Side-chain substitutions in a minibinder for a halobacterial output domain

The target is a halobacterial output domain-containing protein from Natrialba.

Target sequence: MASHNSGNPPADGEIVLPPDQYDPESIPGTIVRAVAIGKNVPVTDLSPLYEQVEPDAVVELLGHANTSQSTVRVEFVYEGYRVVVSDDEGLRLHET

Starting binder sequence: MKFYEIIKVLIKLLKKLLEAKNEDDAIDIIELISERLEEEIEKSDDDDIRFSIEIREEEEDGQKIILVTVRVRQGNNGIIIDIQLKLKVEEQ

Modelled complex:
């Protein structure tokens, strides 16, 4: 591990989750957990994700893009984070 | 009706857009999306829901690409969702 991992938080609250664990059904739970970690609060303190998006629909859209050879990028704000989900770059969260 | 229910309708129609075979087909589906979103928003009791659809044409490696960006927001609470599709279509 590189020496700059000594507990310093990202300067902008940026969180990048690569697509190597790309299970579309895990994306909603992963977003909620990542935001809870970034805010340093329990998951139960967060508003439901579905108040911002319909997470099952987002998962379906990303899966459909794979069969159509197109790319899809979904961006929304959740609990003070800008969340970007794409079928080719995975999940990115950026504190706003 | 809640903001996320409108997003659900939008995403369902975007799945049809991903199936477009050519530019004319894509444009027809985009017009359907616009019409359907206007209907759903008009039925909502929340007058602050707005949307925009942006279409840009690009070429990559000699192939036509249509970038469709749909943004839906609820003005009184600042919710913004941005969905971008990059469609590879045949030019002729």
């Amino acid at each position: 591990m590189a020496s700059h991992n000594s507990g310093n938080p990202p300067a902008d609250g940026e969180i990048v989750l690569p697509p190597d664990q790309y299970d579309p059904e895990s994306i909603p739970g992963t977003i909620v957990r990542a935001v809870a970690i970034g805010k340093n609060v329990p998951v139960t303190d967060l508003s439901p994700l579905y108040e911002q998006v319909e997470p099952d629909a987002v998962v379906e859209l990303l899966g459909h893009a794979n069969t159509s050879q197109s790319t899809v990028r979904v961006e929304f704000v959740y609990e003070g984070y800008r969340v970007v989900v794409s079928d080719d770059e995975g999940l990115r969260l950026h504190e706003t | 009706m809640k903001f996320y229910e409108i997003i659900k309708v939008l995403i369902k129609l975007l799945k049809k857009l991903l199936e477009a075979k050519n530019e004319d087909d894509a444009i027809d589906i985009i017009e359907l999306i616009s019409e359907r979103l206007e209907e759903e928003i008009e039925k909502s009791d929340d007058d602050d829901i707005r949307f925009s659809i942006e279409i840009r044409e690009e070429e990559e490696d000699g192939q036509k690409i249509i970038l469709v960006t749909v943004r839906v927001r609820q003005g009184n609470n600042g919710i913004i969702i941005d969905i971008q599709l990059k469609l590879k279509v045949e030019e002729q």

All the structures and outcomes that follow are a model's predictions, plausible but never checked by measurement.

The first mutant changed the binder's phenylalanine 3 to glutamine, isoleucine 79 to glutamate and isoleucine 83 to phenylalanine. Phe3 had grazed the target's Glu51 and Gln52, while the isoleucines had rested against Gln52 and Val74, respectively. Predicted binding was far weaker than for the starting design, our baseline, and no reliable pose emerged. The added charge or the bulky ring may have disturbed the packing.

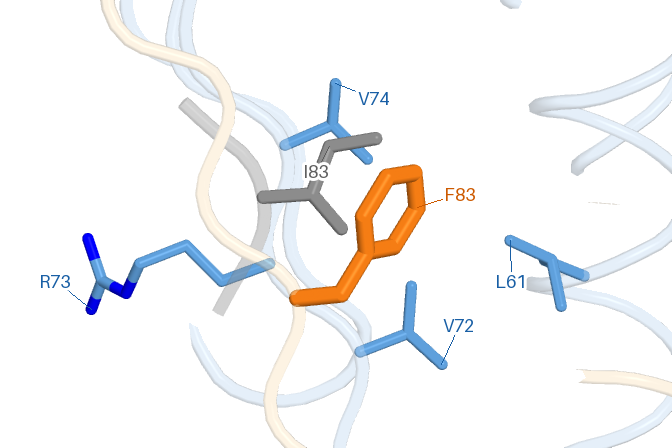
Isoleucine 83 to phenylalanine near target Leu61, Val72 and Val74, with the old side chain gray, the new one orange and the target blue. Dashes in these pictures mark polar contacts in a single prediction; the text goes by what most predictions agree on, which may be fewer bonds.

Next we have tyrosine 4 to phenylalanine, leucine 18 to isoleucine and isoleucine 81 to valine. On the target, Tyr4 had skimmed Tyr50, Glu51 and Glu54, Leu18 had touched His64, Ala65 and Val72, and Ile81 had met Val53, Val74 and Phe76. The combination was predicted to weaken binding. Phe4 gained packing, but Ile18 kept only His64 and Val81 hardly reached the target, suggesting that hydrophobic surface had been left uncovered.

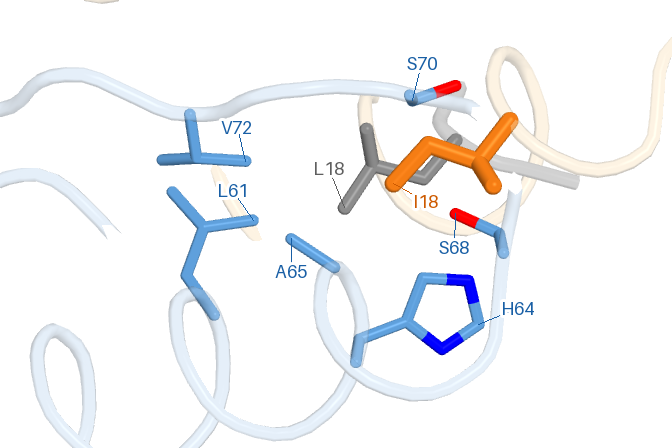
Leucine 18 to isoleucine, with target His64, Ala65 and Val72.

Tyrosine 4 to phenylalanine was then tested alone, removing the hydroxyl from that lightly touching ring in the binder's first helix. Predicted binding was weaker. Phe4 lay against the target's Glu54, and farther along the helix, Glu19 lost its hold on the target's His64. These contacts offer no clear explanation.

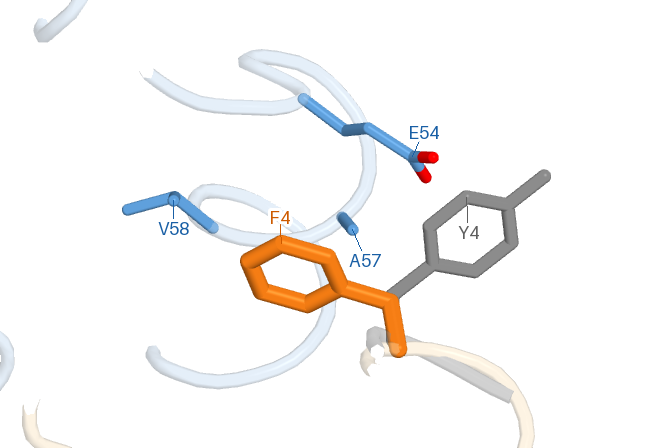
Tyrosine 4 to phenylalanine near target Glu54, Ala57 and Val58, with the old binder laid onto the new pose.

In the binder's third strand, aspartate 82 to glutamate lengthened a residue that paired its backbone with the target's Glu75 and sat near that like charge. The substitution was predicted to be tolerated, without gain. Glu82 formed a salt bridge with the target's Arg73, but the repulsion from Glu75 remained and perhaps offset it.

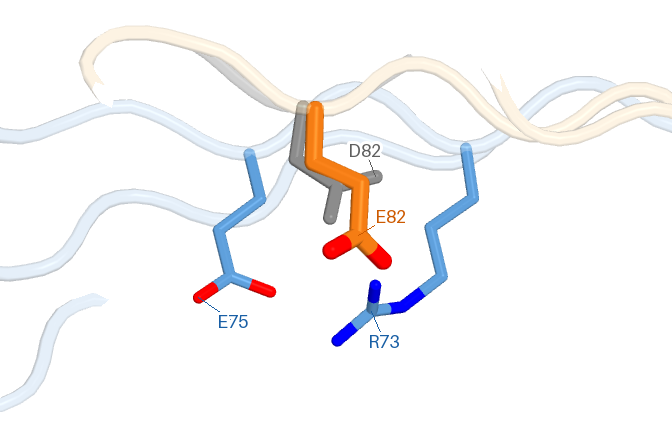
Aspartate 82 to glutamate, with target Arg73 and Glu75.

Glutamate 19 to tryptophan replaced a helix residue that packed against and hydrogen-bonded to the target's His64. Predicted binding was essentially unchanged. Trp19 lay on the target's Thr67 and Ser68 instead, while the binder's Ile81 lost contact with Phe76. The hydrogen bond was apparently dispensable.

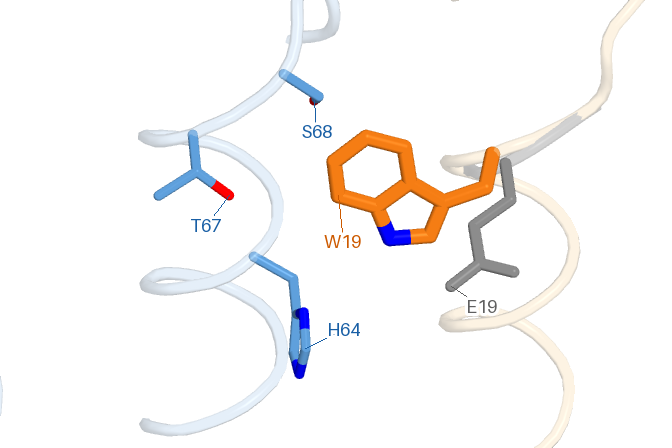
Glutamate 19 to tryptophan, with target His64, Thr67 and Ser68.

Another mutant combined glutamate 19 to arginine, isoleucine 81 to valine and isoleucine 83 to lysine. Glu19 had engaged the target's His64, and both isoleucines had covered its hydrophobic patch around Val74. This was predicted to be severely damaging, and the model could not place the binder with confidence. Burying a lysine is costly and is a plausible cause, though it was not tested alone.

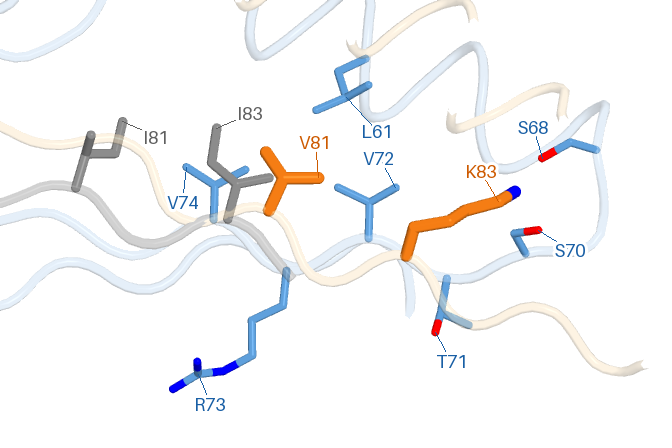
Isoleucine 83 to lysine and isoleucine 81 to valine near target Leu61, Val72 and Val74, with the mutant laid onto the earlier pose.

Then came lysine 8 to arginine, leucine 18 to methionine and isoleucine 81 to tyrosine. The old residues had touched, in turn, the target's Glu54, its His64, Ala65 and Val72, and its Val53, Val74 and Phe76. Predicted binding stayed about level. Arg8 made a salt bridge with Glu54, Met18 extended to Leu61 and Ser70, and Tyr81 kept its packing while hydrogen-bonding to the Glu54 backbone. The cost of ordering flexible side chains may have cancelled these gains.

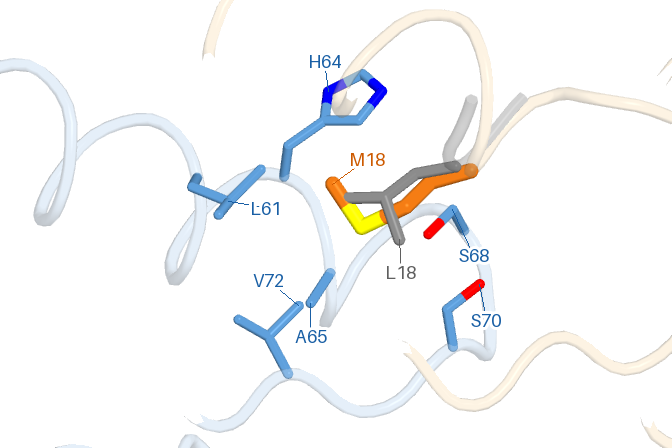
Leucine 18 to methionine, with target Leu61, His64, Ala65, Ser70 and Val72.

The next substitutions were lysine 15 to isoleucine, glutamine 84 to lysine and lysine 86 to arginine. Lys15 had formed a salt bridge with the target's Glu60 and leaned on Leu61 and His64, while Gln84 and Lys86 had made backbone hydrogen bonds to Arg73 and Thr71. Together they were predicted to strengthen binding, and this mutant became the baseline. Ile15 packed against Glu60, Leu61 and His64, and the backbone bonds survived, although Lys84 sat near the like charge of Arg73. Nonpolar packing at 15 may have been worth more than an exposed salt bridge, but the credit belongs to the group.

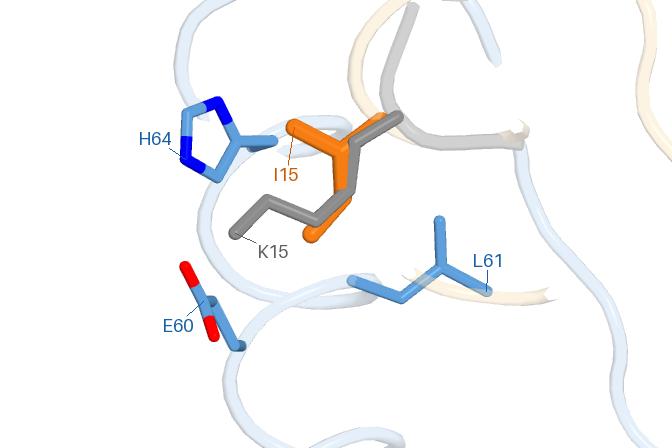
Lysine 15 to isoleucine, with target Glu60, Leu61 and His64.

On that baseline came leucine 18 to tyrosine, lysine 84 to tryptophan and leucine 85 to isoleucine. Leu18 had contacted the target's Leu61, His64, Ala65 and Val72, Lys84 had paired with Arg73, and Leu85 had brushed Thr71 and Val72. Predicted binding was weaker. Trp84 packed on Arg73 and Ile85 on Val72, but Tyr18 exchanged Val72 for Ser68. Its ring may have fitted poorly between the target's helix and strand.

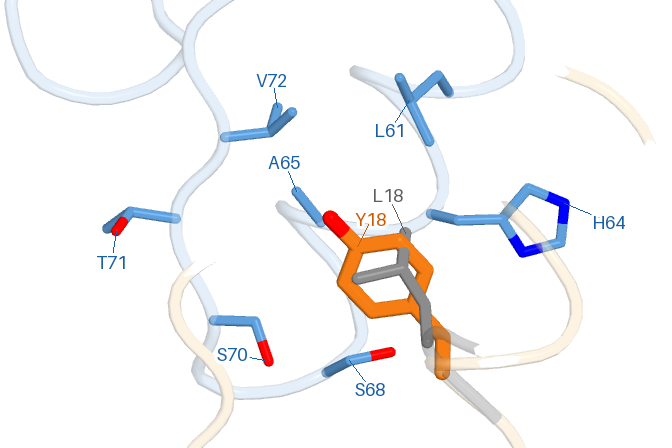
Leucine 18 to tyrosine, with target Leu61, His64, Ala65, Ser68 and Val72.

Within the binder's strand, we turn to isoleucine 79 to leucine, isoleucine 81 to glycine and leucine 85 to threonine. Ile81 had packed against the target's Val74 and Phe76, whereas Ile79 had only skimmed Gln52, and Leu85 Thr71 and Val72. The mutant was predicted to weaken binding greatly. The pose shifted, Leu79 took up Val74 and Thr85 hydrogen-bonded to Ser70, but Gly81 made almost no contact. Glycine probably left a cavity and loosened the strand.

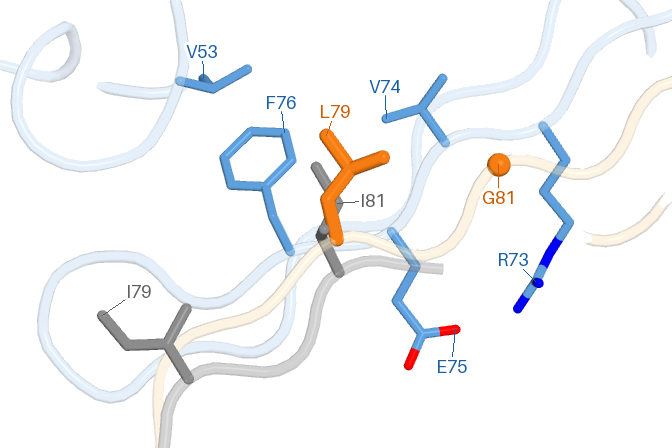
Isoleucine 81 to glycine and isoleucine 79 to leucine near target Val53, Val74 and Phe76, with the old binder laid onto the new pose.

Tyrosine 4 to leucine altered a residue that now rested on the target's Val53. This single substitution was predicted to be advantageous and was carried into the baseline. Leu4 touched both Glu51 and Val53, and the binder's Phe3 and Ile7 settled against the target's Gln52 and Glu54. Since phenylalanine had not helped, a smaller aliphatic shape probably let this end of the helix sit more snugly.

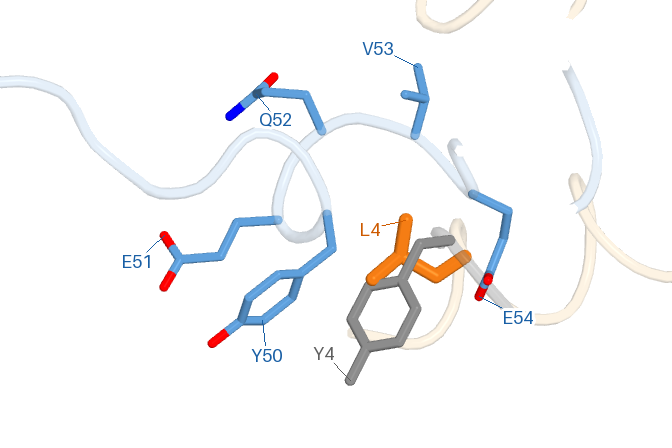
Tyrosine 4 to leucine, with target Glu51, Gln52, Val53 and Glu54.

The following mutant carried leucine 4 to serine, glutamate 19 to glutamine and lysine 84 to serine. Leu4 had packed on the target's Glu51 and Val53, Glu19 had grazed His64, and Lys84 had paired with and lain against Arg73. Predicted binding weakened. Gln19 hydrogen-bonded to His64, but Ser4 scarcely touched the target and Ser84 kept only its backbone bond. The short serines probably gave up useful packing.

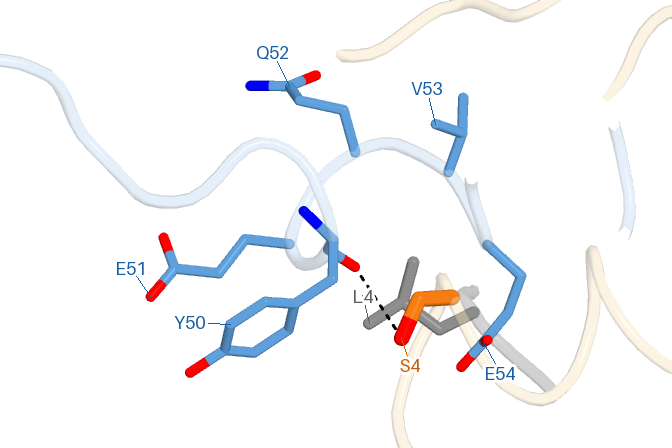
Leucine 4 to serine, with target Tyr50, Glu51, Val53 and Glu54.

Consider next leucine 14 to arginine, isoleucine 79 to threonine and lysine 88 to methionine. Leu14 had lightly touched the target's Leu61, Ile79 had no steady partner, and Lys88, in a loop, had rested on Gln69. These were predicted to be highly damaging. The binder took a different pose, with Arg14 hydrogen-bonding to Ser70 and the Leu61 backbone, Thr79 on Phe76, and Met88 mostly off Gln69. A long, charged side chain facing Leu61 may have been incompatible with the earlier arrangement.

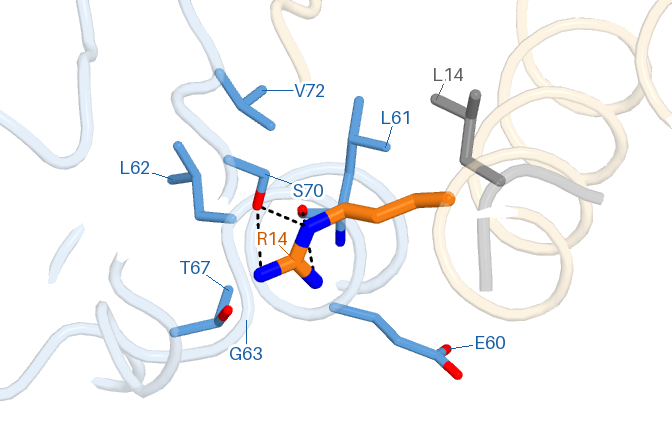
Leucine 14 to arginine near target Leu61 and Ser70, with the old binder laid onto the new pose.

Isoleucine 7 to glutamine arrived with glycine 78 to glutamine and leucine 85 to histidine. Ile7 had packed on the target's Glu54, Gly78 had made no lasting contact, and Leu85 had skimmed Thr71 and Val72. Predicted binding was stronger, making this the new baseline. In a shifted pose, Gln7 hydrogen-bonded to the backbone of Gln52 and Glu54 and packed on Val53. His85 hydrogen-bonded to Ser70, and Gln78 brushed the target's strand, while the binder's Asp82 and Lys84 now paired with Arg73 and Thr71. Polar anchors at both ends of the interface may explain the gain, though none was tested separately.

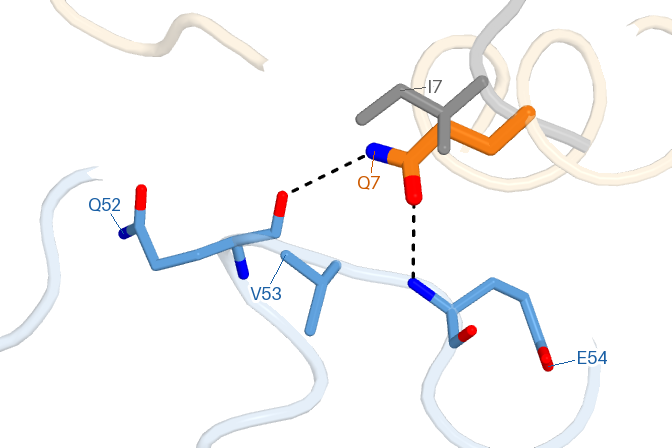
Isoleucine 7 to glutamine, with target Gln52, Val53 and Glu54.

Isoleucine 83 to leucine changed a strand residue that by now only grazed the target's Thr71 and Val72. It was predicted to be tolerated, with no real change, so isoleucine stayed. Leu83 made the same faint contacts, although the binder's Leu18 lost Val72. Similar size and chemistry probably made the exchange easy.

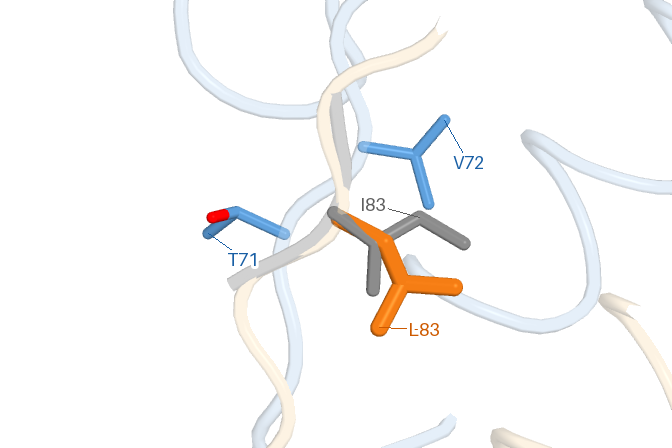
Isoleucine 83 to leucine, with target Thr71 and Val72.

A further mutant joined leucine 4 to glutamine, isoleucine 81 to tyrosine and lysine 84 to serine. Leu4 had covered the target's Tyr50, Val53 and Glu54, Ile81 had spanned Leu61 and Val74, and Lys84 had paired with Thr71. The set was predicted to weaken binding. Gln4 traded its packing for a hydrogen bond to the Tyr50 backbone, Tyr81 kept only Val74, and Ser84 preserved the pairing. Lost nonpolar contact was the likely cost.

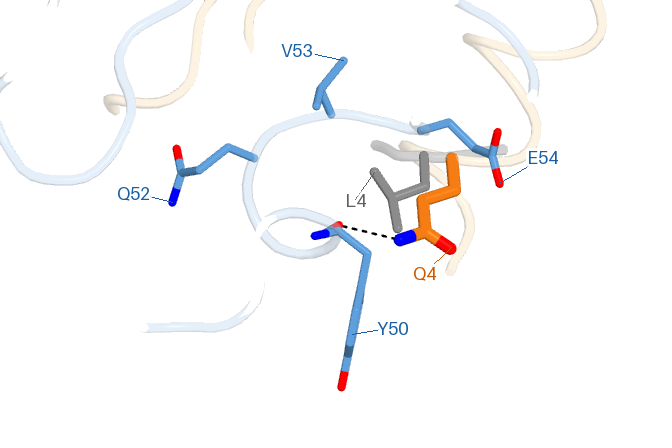
Leucine 4 to glutamine, with target Tyr50, Val53 and Glu54.

Glutamine 7 to arginine was combined with leucine 18 to methionine and arginine 86 to asparagine. Gln7 had gripped the target's loop around Val53, Leu18 had touched His64 and Val72, and Arg86 had brushed Gln69 and Ser70. Predicted binding was weaker. Arg7 replaced its bond to the Glu54 backbone with a salt bridge, Met18 spread its contacts, and Asn86 paired with Gln69. However, the binder's Leu4, Ile11 and Leu14 lost Val53, Val58 and Leu61, respectively, suggesting that the longer side chains had unseated the helix.

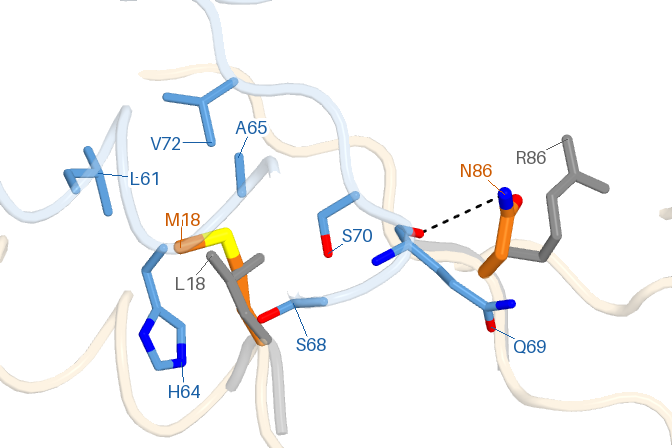
Leucine 18 to methionine and arginine 86 to asparagine, with target Leu61, His64, Gln69, Ser70 and Val72.

The best design overall was thus the baseline that gained Gln7, Gln78 and His85, having inherited Leu4, Ile15, Lys84 and Arg86. Its interface was modelled with confidence, and its predicted binding was far stronger than at the start.

Final binder sequence: MKFLEIQKVLIKLLIKLLEAKNEDDAIDIIELISERLEEEIEKSDDDDIRFSIEIREEEEDGQKIILVTVRVRQGNNQIIIDIKHRLKVEEQ

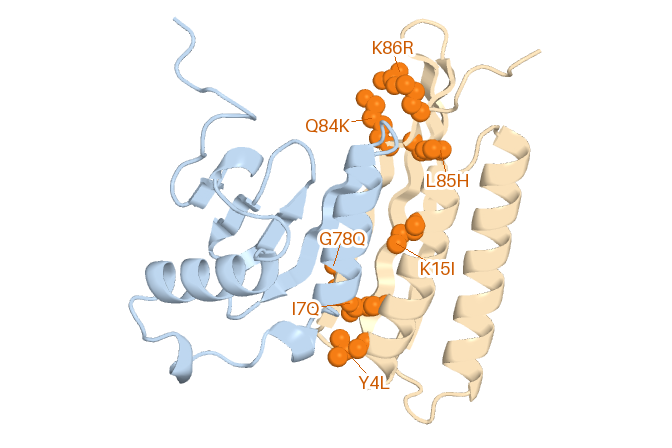
The final complex, with the target pale blue, the binder pale orange and the side chains that differ from the start as orange spheres.

So what does this target want? The predictions favor a binder helix with aliphatic side chains at 11, 14, 15 and 18, covering the target's surface around Val58, Leu61, His64 and Val72. Beside it, they favor a strand whose backbone at 80, 82 and 84 pairs with the target's Glu75, Arg73 and Thr71, with isoleucines at 79 and 81 over Val74, an acid at 82 facing Arg73, and isoleucine or leucine at 83. At the edges, they favor leucine at 4 against the target's Val53, glutamine at 7 bonding to that loop's backbone, and histidine at 85 reaching Ser70.

The predictions argue against an aromatic ring at 4 and, less firmly because the substitutions came in groups, against polar residues at 4, charge at 14 or 83, rings at 18 or 83, and shrinking 81. Extra salt bridges did not accompany stronger predicted binding, so the model favors keeping the hydrophobic center closely packed and placing well-fitted hydrogen bonds around it.